The target is a bacterial polymerase beta nucleotidyltransferase domain-containing protein.

Target sequence: MKFEIKENLKNLRLETIEDLKRFLKEFFKNEQVNIYLFGSRAREDNTPFSDVDIGFLADHDISDKLVLLREVLEESNFPYKVDLVDLSSNGELLKIALKEGKRWL

Starting antibody Fv: VH: EVQLVQSGAEVKKPGSSVKVSCKASGYSFSKSIISWVRQAPGQGLEWMGEIITRYGVLYYAQKFQGRVTITADESTSTAYMELSSLRSEDTAVYYCARSTQSDGELYDYWGQGTLVTVSS VL: NFMLTQPHSVSESPGKTVTISCTRSSGSIADDYVQWYQQRPGSAPTTVIYRDDNRPSGVPDRFSGSIDSSSNSASLTISGLKTEDEADYYCQSWDSNVEEYVFGGGTKLTVL

Backbone model:
């Protein structure tokens, strides 16, 4: 079964890191989840083409939504590799994301 | 049922410090974000900072950086806000509010407020 | 850092509709979630809207939130005004660049 992409998401430009943030805001608007940028871009020691490490913290299972998000990003022309991490079940990565990361949403 | 109960009103001299407590009951304190918001008489709301209680992760408003210290004690389910070098402009009601790590935008419970009066 | 600007006061009659604006000074209002709080005199604030347009449990559906990117503003709309809606209203948004919440200056709603 394919998940239906909301009409407002189809109209969003997805070219820059800032575009990614806006896209994620709309994609998760009805999900109770906080979103963190972490890794080299959060530490500000990245190169211009470094991967974008995104962490998700929720009190409920978001695995199906993350599968859909990976598919949408892979099918897009977004120029950066995005690493999507569910922080809810990985305490070590959660500590890193909270300590070194930047809360986006 | 979740409750946030704050310590009582305080009268302070300029240059001193105040430490306001916010005790939580009715759920796991470790899954909370405790935020501090103040309101001077006749004025609007000012966000001061917050703590993600489980990991001790802190965010402070730039205005209060260097004067505010927020802490949490999981063993007593209590968060604290300490404001130093008090001035008359710090006279305000200080509120704590609770949200969760996954929904930090929703303050679903508020403390009753603590009046701190700084008089010269 | 951005600021959020609200009108100082608004008034309207019972049964009518009021809209309270919240204009962001720099960057896009659409980039960060907007919350709305109601505060009656002598009471702690309560959330009436979060994440732009969501209502917490117990908030009547006559309260609604919206975002207008063209004016760079958020709005709280209250339809079917009741005298109990007379309160101060604050918008709020997260500034992800400096990692702090920003409140608007507040709007006093009078129901005549």
């Amino acid at each position: 079964m394919k998940f239906e992409i909301k009409e407002n998401l189809k109209n969003l430009r997805l070219e820059t890191i800032e575009d990614l943030k806006r896209f994620l805001k709309e994609f998760f608007k009805n999900e109770q989840v906080n979103i963190y940028l972490f890794g080299s871009r959060a530490r500000e020691d990245n190169t211009p083409f470094s991967d974008v490490d995104i962490g998700f913290l929720a009190d409920h299972d978001i695995s199906d939504k993350l599968v859909l998000l990976r598919e949408v990003l892979e099918e897009s022309n977004f120029p950066y590799k995005v690493d999507l991490v569910d922080l809810s079940s990985n305490g070590e990565l959660l500590k890193i994301a909270l300590k070194e990361g930047k809360r986006w949403l | 049922e979740v409750q946030l109960v704050q310590s009582g009103a305080e009268v302070k001299k300029p240059g001193s410090s105040v430490k306001v407590s916010c005790k939580a009951s009715g759920y796991s304190f470790s899954k909370s974000i405790i935020s501090w918001v103040r309101q001077a008489p006749g004025q609007g709301l000012e966000w001061m900072g917050e703590i993600i209680t489980r990991y001790g992760v802190l965010y402070y408003a730039q205005k209060f950086q260097g004067r505010v210290t927020i802490t949490a004690d999981e063993s007593t389910s209590t968060a604290y806000m300490e404001l130093s070098s008090l001035r008359s402009e710090d006279t305000a009601v200080y509120y704590c509010a609770r949200s969760t790590q996954s929904d930090g935008e929703l303050y679903d419970y508020w403390g009753q407020g603590t009046l701190v009066t700084v008089s010269s | 850092n951005f600021m959020l600007t609200q009108p100082h006061s608004v008034s309207e009659s019972p049964g009518k509709t009021v809209t309270i604006s919240c204009t962001r000074s720099s960057g896009s209002i659409a980039d960060d979630y907007v919350q709305w709080y109601q505060q009656r005199p002598g009471s702690a604030p309560t959330t009436v809207i979060y994440r732009d347009d969501n209502r917490p449990s117990g908030v009547p559906d006559r309260f609604s939130g919206s975002i207008d990117s063209s004016s760079n503003s958020a709005s709280l709309t209250i339809s079917g005004l009741k005298t109990e809606d007379e309160a101060d209203y604050y918008c709020q948004s997260w500034d992800s660049n400096v990692e702090e919440y920003v409140f608007g200056g507040g709007t006093k709603l009078t129901v005549l």

All structures here are computed rather than measured, as is every verdict on whether an edit strengthens, weakens or preserves binding.

The first trial makes L:Y33D in CDR-L1 (H: and L: mark the heavy and light chains, target residues have no prefix, and each chain is numbered sequentially). This variant is predicted to bind less tightly than the reference, the best design so far, and is dropped. The tyrosine lies against K25 and L105 and hydrogen-bonds to the K25 backbone. Aspartate offers only a salt bridge to K25, while polar contacts with K21, R22 and R103 disappear elsewhere. Charge seems a poor substitute for the ring.

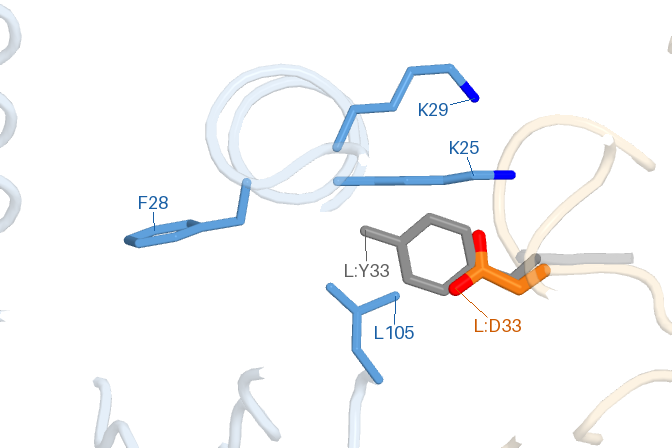
L:Y33D beside K25, F28, K29 and L105, with the old side chain gray, the new one orange and target residues blue. In every panel, a dashed line is a polar contact in that particular model; the discussion ignores those that don't recur across predictions.

With H:Q101H and H:S102F in CDR-H3, predicted binding tracks the reference closely, and neither is kept. Histidine only grazes L57, where glutamine packed. Phenylalanine still rests on A58 and D59 but lacks the serine's hydrogen bonds to D59 and the V33 backbone, so these may be dispensable or compensated.

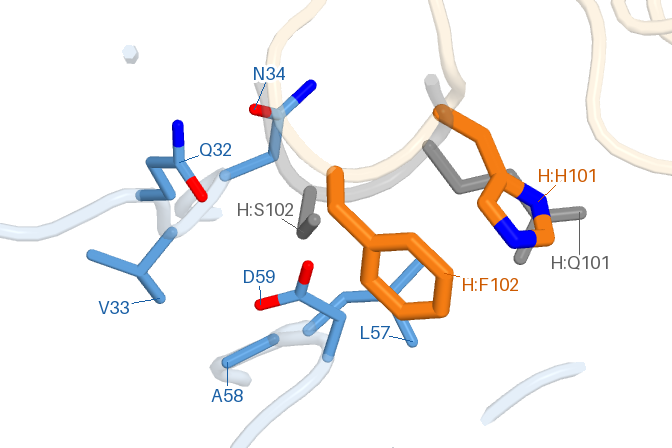
H:Q101H and H:S102F with V33, N34, L57, A58 and D59.

The L:N97V variant, edited in CDR-L3, is expected to bind about equally, so the reference stands. Asparagine has no stable partner here and valine merely brushes K102, apparently too little to matter.

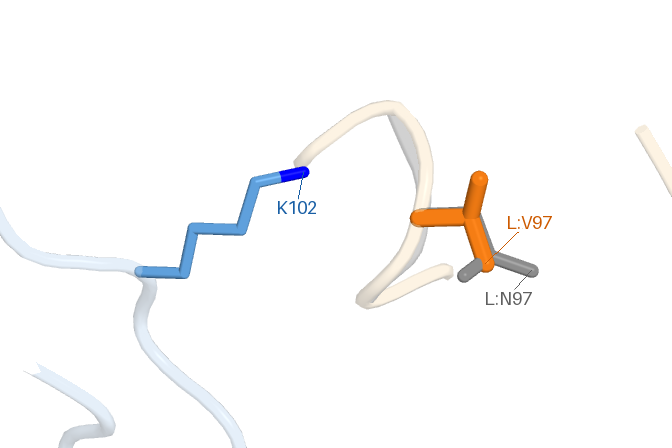
L:N97V near K102.

L:N54S, in CDR-L2, gives a binder modelled to hold about as tightly as the reference, and is set aside. Serine gives up faint contact with K29 and N30, and a new hydrogen bond from H:E105 to N34 brings no evident benefit.

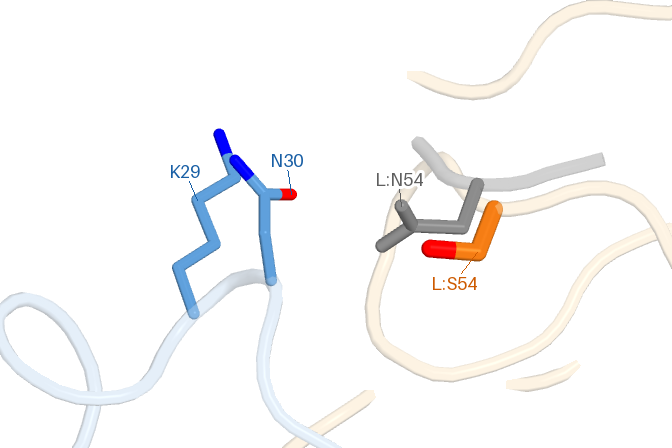
L:N54S near K29 and N30.

With H:I33Q in CDR-H1 and H:Y55F in CDR-H2, the design is predicted to outbind the reference, and replaces it. Glutamine just reaches Y36 and R103, whereas isoleucine made no lasting contact. Phenylalanine keeps the tyrosine's packing against L94 and L98, adding K95 and a backbone hydrogen bond to K99. Elsewhere, H:E105 gains a bond to N34 and L:S28 loses one to R22. Shedding the hydroxyl may suit this leucine patch, but neither edit is tested alone.

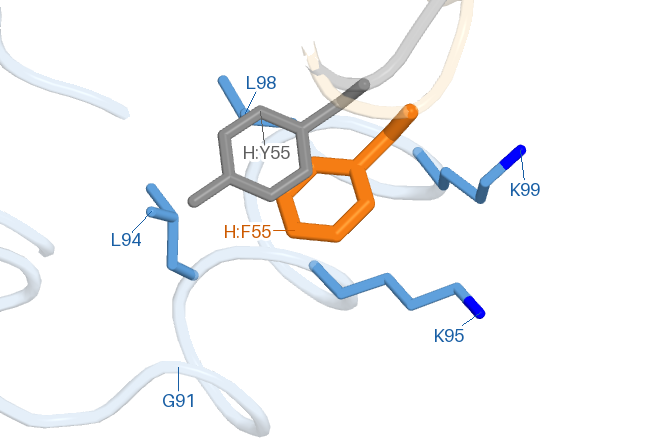
H:Y55F with L94, K95, L98 and K99.

The variant combining H:I52V in CDR-H2 with L:D31W in CDR-L1 is expected to bind about equally, and is not adopted. The shorter valine nearly loses touch with L98. Tryptophan leans on R22, replacing the aspartate's salt bridge there and losing its backbone hydrogen bond to K21. A broad ring against arginine could offset those losses.

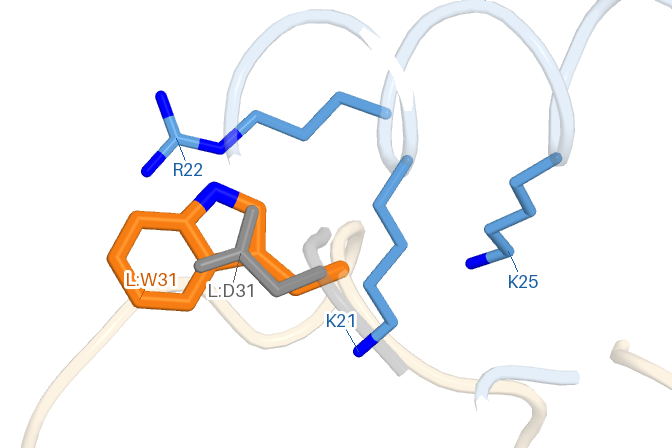
L:D31W beside K21, R22 and K25.

H:F55G, back in CDR-H2, is predicted to bind less tightly than the reference, so phenylalanine stays. The backbone bond to K99 survives, but packing against L94, K95 and L98 goes with the ring. This single edit argues that covering the hydrophobic patch matters, though glycine may also loosen the loop.

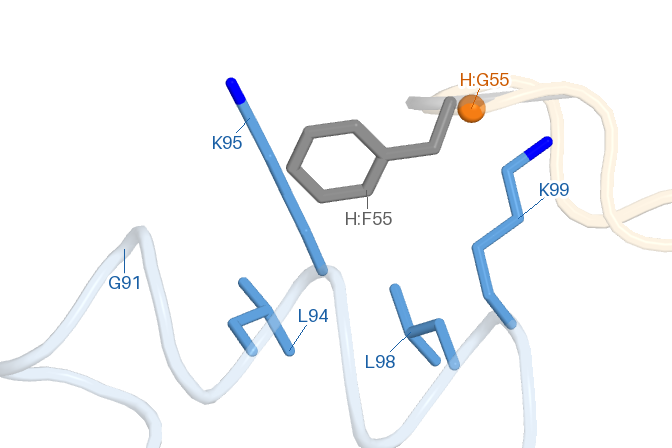
H:F55G with L94, K95, L98 and K99.

With H:S102R in CDR-H3, the design is computed to outbind the reference and takes its place. Serine packed against A58 and D59 and paired backbones with V33, while arginine only skims N30 and E31. The pose shifts: H:K31 meets D59, H:F55 trades K95 and L98 for L57 and S88, and H:G104 loses its backbone bond to N34. The arginine's own contacts do not explain the gain, which may come from this reseating.

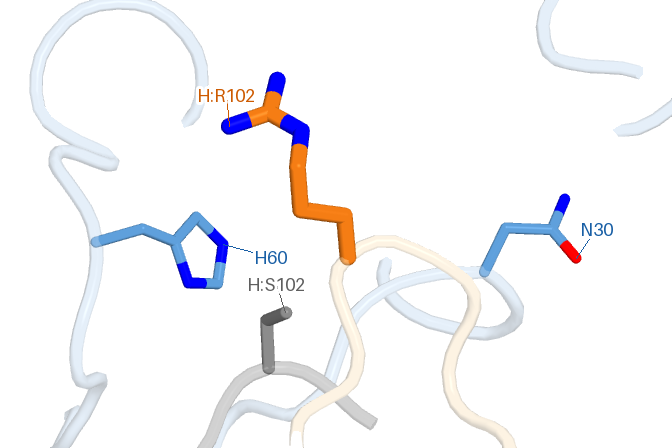
H:S102R near N30 and H60, with the old binder laid onto the new pose.

The variant carrying H:T100G and H:E105T, both in CDR-H3, is expected to bind better and becomes the reference. Neither outgoing residue holds the target steadily in this pose, nor does the new threonine, and glycine only approaches Q32. However, H:R102 gains a backbone-to-backbone hydrogen bond with Q32, and L:D31 settles against E18. The benefit may lie in loop conformation, and cannot be assigned to either edit.

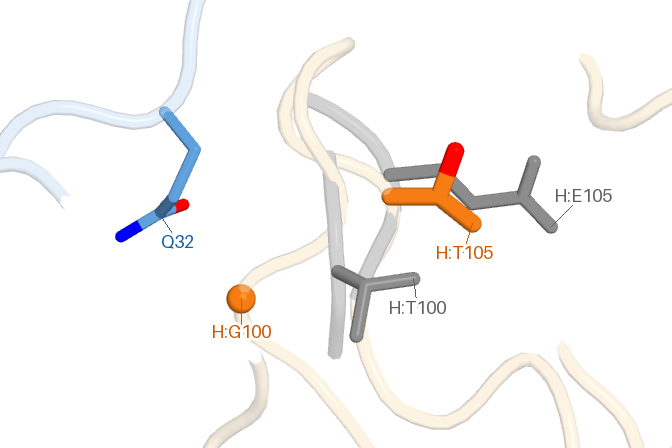
H:T100G and H:E105T with Q32.

H:S32R in CDR-H1 and L:N54F in CDR-L2 together leave predicted binding about level, and the reference is unchanged. Arginine finds no partner, losing the serine's slight touch on D59. Phenylalanine exchanges a hydrogen bond to N30 for packing against K29 and N30, while H:F55 leaves A58 and L:D31 stops packing against E18. Gains and losses plausibly cancel.

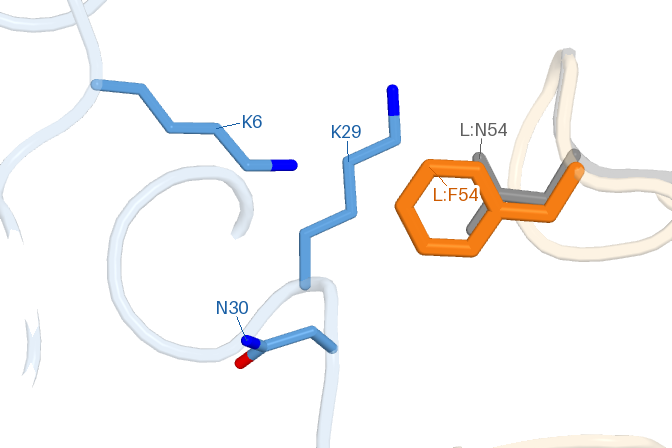
L:N54F with K6, K29 and N30.

With H:S30K and H:K31R in CDR-H1, modelled binding stays close to the reference, and neither is carried forward. Both original residues hover at the edge of D59. The new lysine does likewise, the arginine packs against it, and H:R54 gains a salt bridge to it. Extra positive charge here seems to buy little, perhaps because water competes.

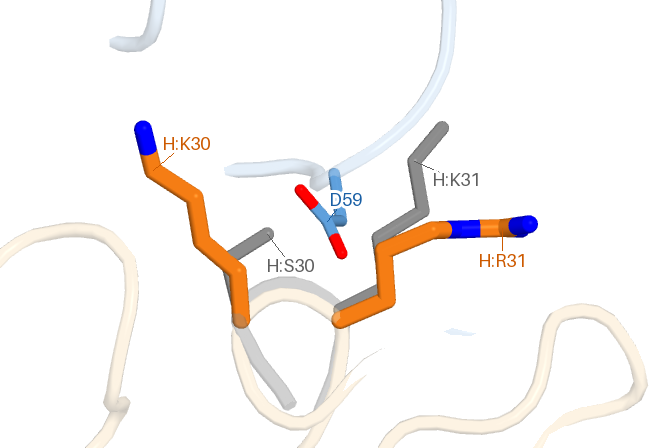
H:S30K and H:K31R around D59.

The variant with L:R51S in CDR-L2 and L:S96R in CDR-L3 is predicted to bind far worse, and is discarded. L:R51 hydrogen-bonds to Q32 and the backbones of F28, K29 and E31, and lies against K29; serine retains only the K29 contacts. L:S96 bonds to K21 and touches W104, whereas arginine bridges to E18 but presses against the like-charged K21. L:Y33 gains a bond to the K29 backbone, but contacts with D59, A58 and E18 are lost elsewhere. Either edit could account for the damage.

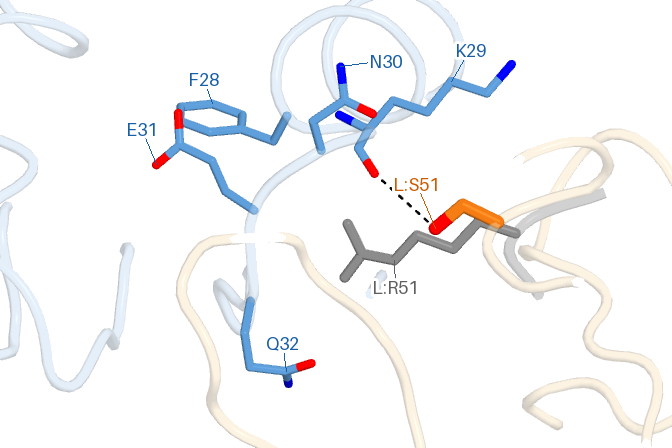
L:R51S beside F28, K29, N30, E31 and Q32.

Pairing L:R51Y with L:N54D in CDR-L2 gives a binder computed to hold far less tightly than the reference, which stands. Aspartate preserves the bond to N30. Tyrosine lies against K29 and N30 but, of the arginine's hydrogen bonds, keeps only that to the E31 backbone. The backbone bonds from H:R102 to Q32 and L:D32 to K25 also go, as does the L:D31 packing on E18. Both trials that remove L:R51 suggest that its guanidinium group, able to reach several acceptors at once, is hard to replace, although neither isolates it.

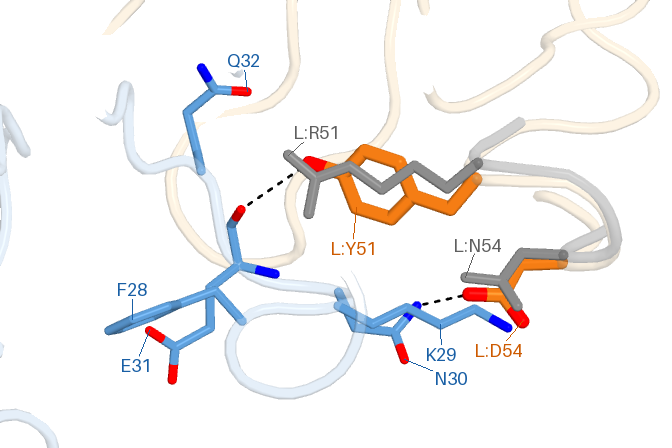
L:R51Y and L:N54D beside F28, K29, N30, E31 and Q32.

With H:R102S and H:D103P in CDR-H3, the binder is predicted to underperform the reference, and both are rejected. Serine loses the arginine's backbone pairing with Q32 and its packing against H60. Aspartate skirted K29 through Q32, proline only skirts N30, and H:F55 slips off A58. This fits the earlier preference for arginine, though proline may also distort the loop.

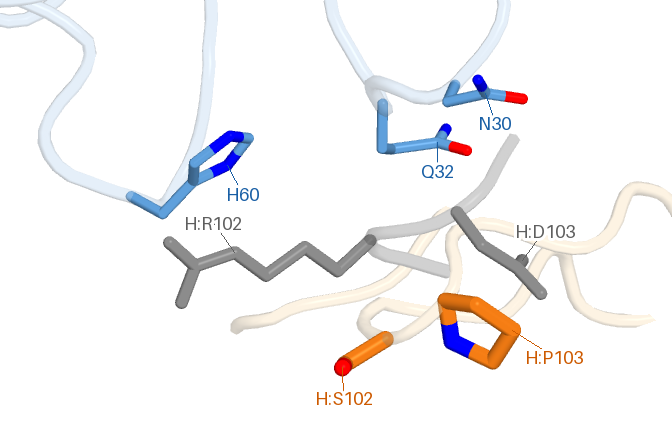
H:R102S and H:D103P with N30, Q32 and H60.

The variant with H:K31H in CDR-H1 and L:S28M in CDR-L1 is expected to bind about equally, and is not retained. Histidine sits more fully against D59 than lysine did, and L:D31 gains packing on K21. Methionine forfeits the serine's hydrogen bond to R22 for glancing contact with E18 and R22, apparently an even trade overall.

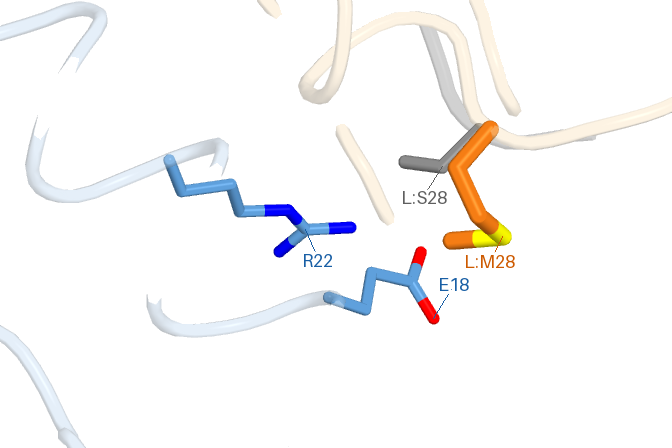
L:S28M near E18 and R22.

The best design overall carries H:I33Q, H:Y55F, H:T100G, H:S102R and H:E105T with the original light chain, and is predicted to bind far better than the start.

Final Fv: VH: EVQLVQSGAEVKKPGSSVKVSCKASGYSFSKSQISWVRQAPGQGLEWMGEIITRFGVLYYAQKFQGRVTITADESTSTAYMELSSLRSEDTAVYYCARSGQRDGTLYDYWGQGTLVTVSS VL: NFMLTQPHSVSESPGKTVTISCTRSSGSIADDYVQWYQQRPGSAPTTVIYRDDNRPSGVPDRFSGSIDSSSNSASLTISGLKTEDEADYYCQSWDSNVEEYVFGGGTKLTVL

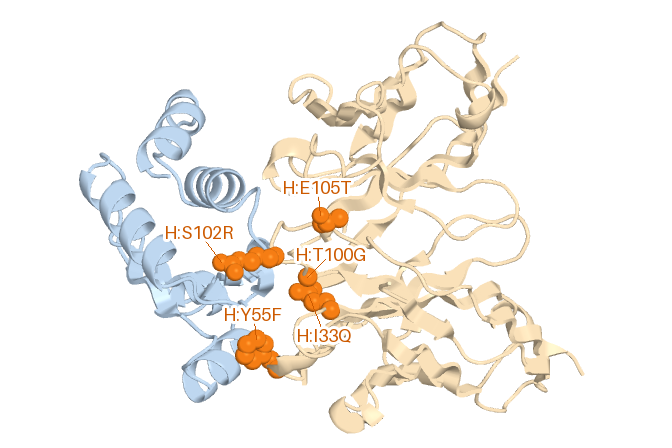
The final complex, with the target pale blue, the binder pale orange and the side chains that differ from the start as orange spheres.

The predictions favor a light chain that meets the target's basic residues with carboxylates: L:D31 at R22, L:D32 at K21, L:D52 at K25 and L:D53 at K29, although tryptophan appears tolerable in place of L:D31. They also favor the ring of L:Y33 against K25 and L105, the hydrogen-bond donors of L:R51 along F28 to Q32, and probably a small polar residue such as L:S96 beside K21. H:E50, H:Y59, L:W94, L:E99 and L:Y101 surround R103, though no trial tests them.

In the heavy chain, they favor a hydrophobic ring at H:F55, finally seated on L57, A58, S88 and L94, and H:R102 in a loop that also carries H:G100 and H:T105. They give little reason to add bulk or charge at the rim, and argue against stripping the rings from L:Y33 or H:F55, replacing L:R51, or putting serine and proline in place of H:R102 and H:D103.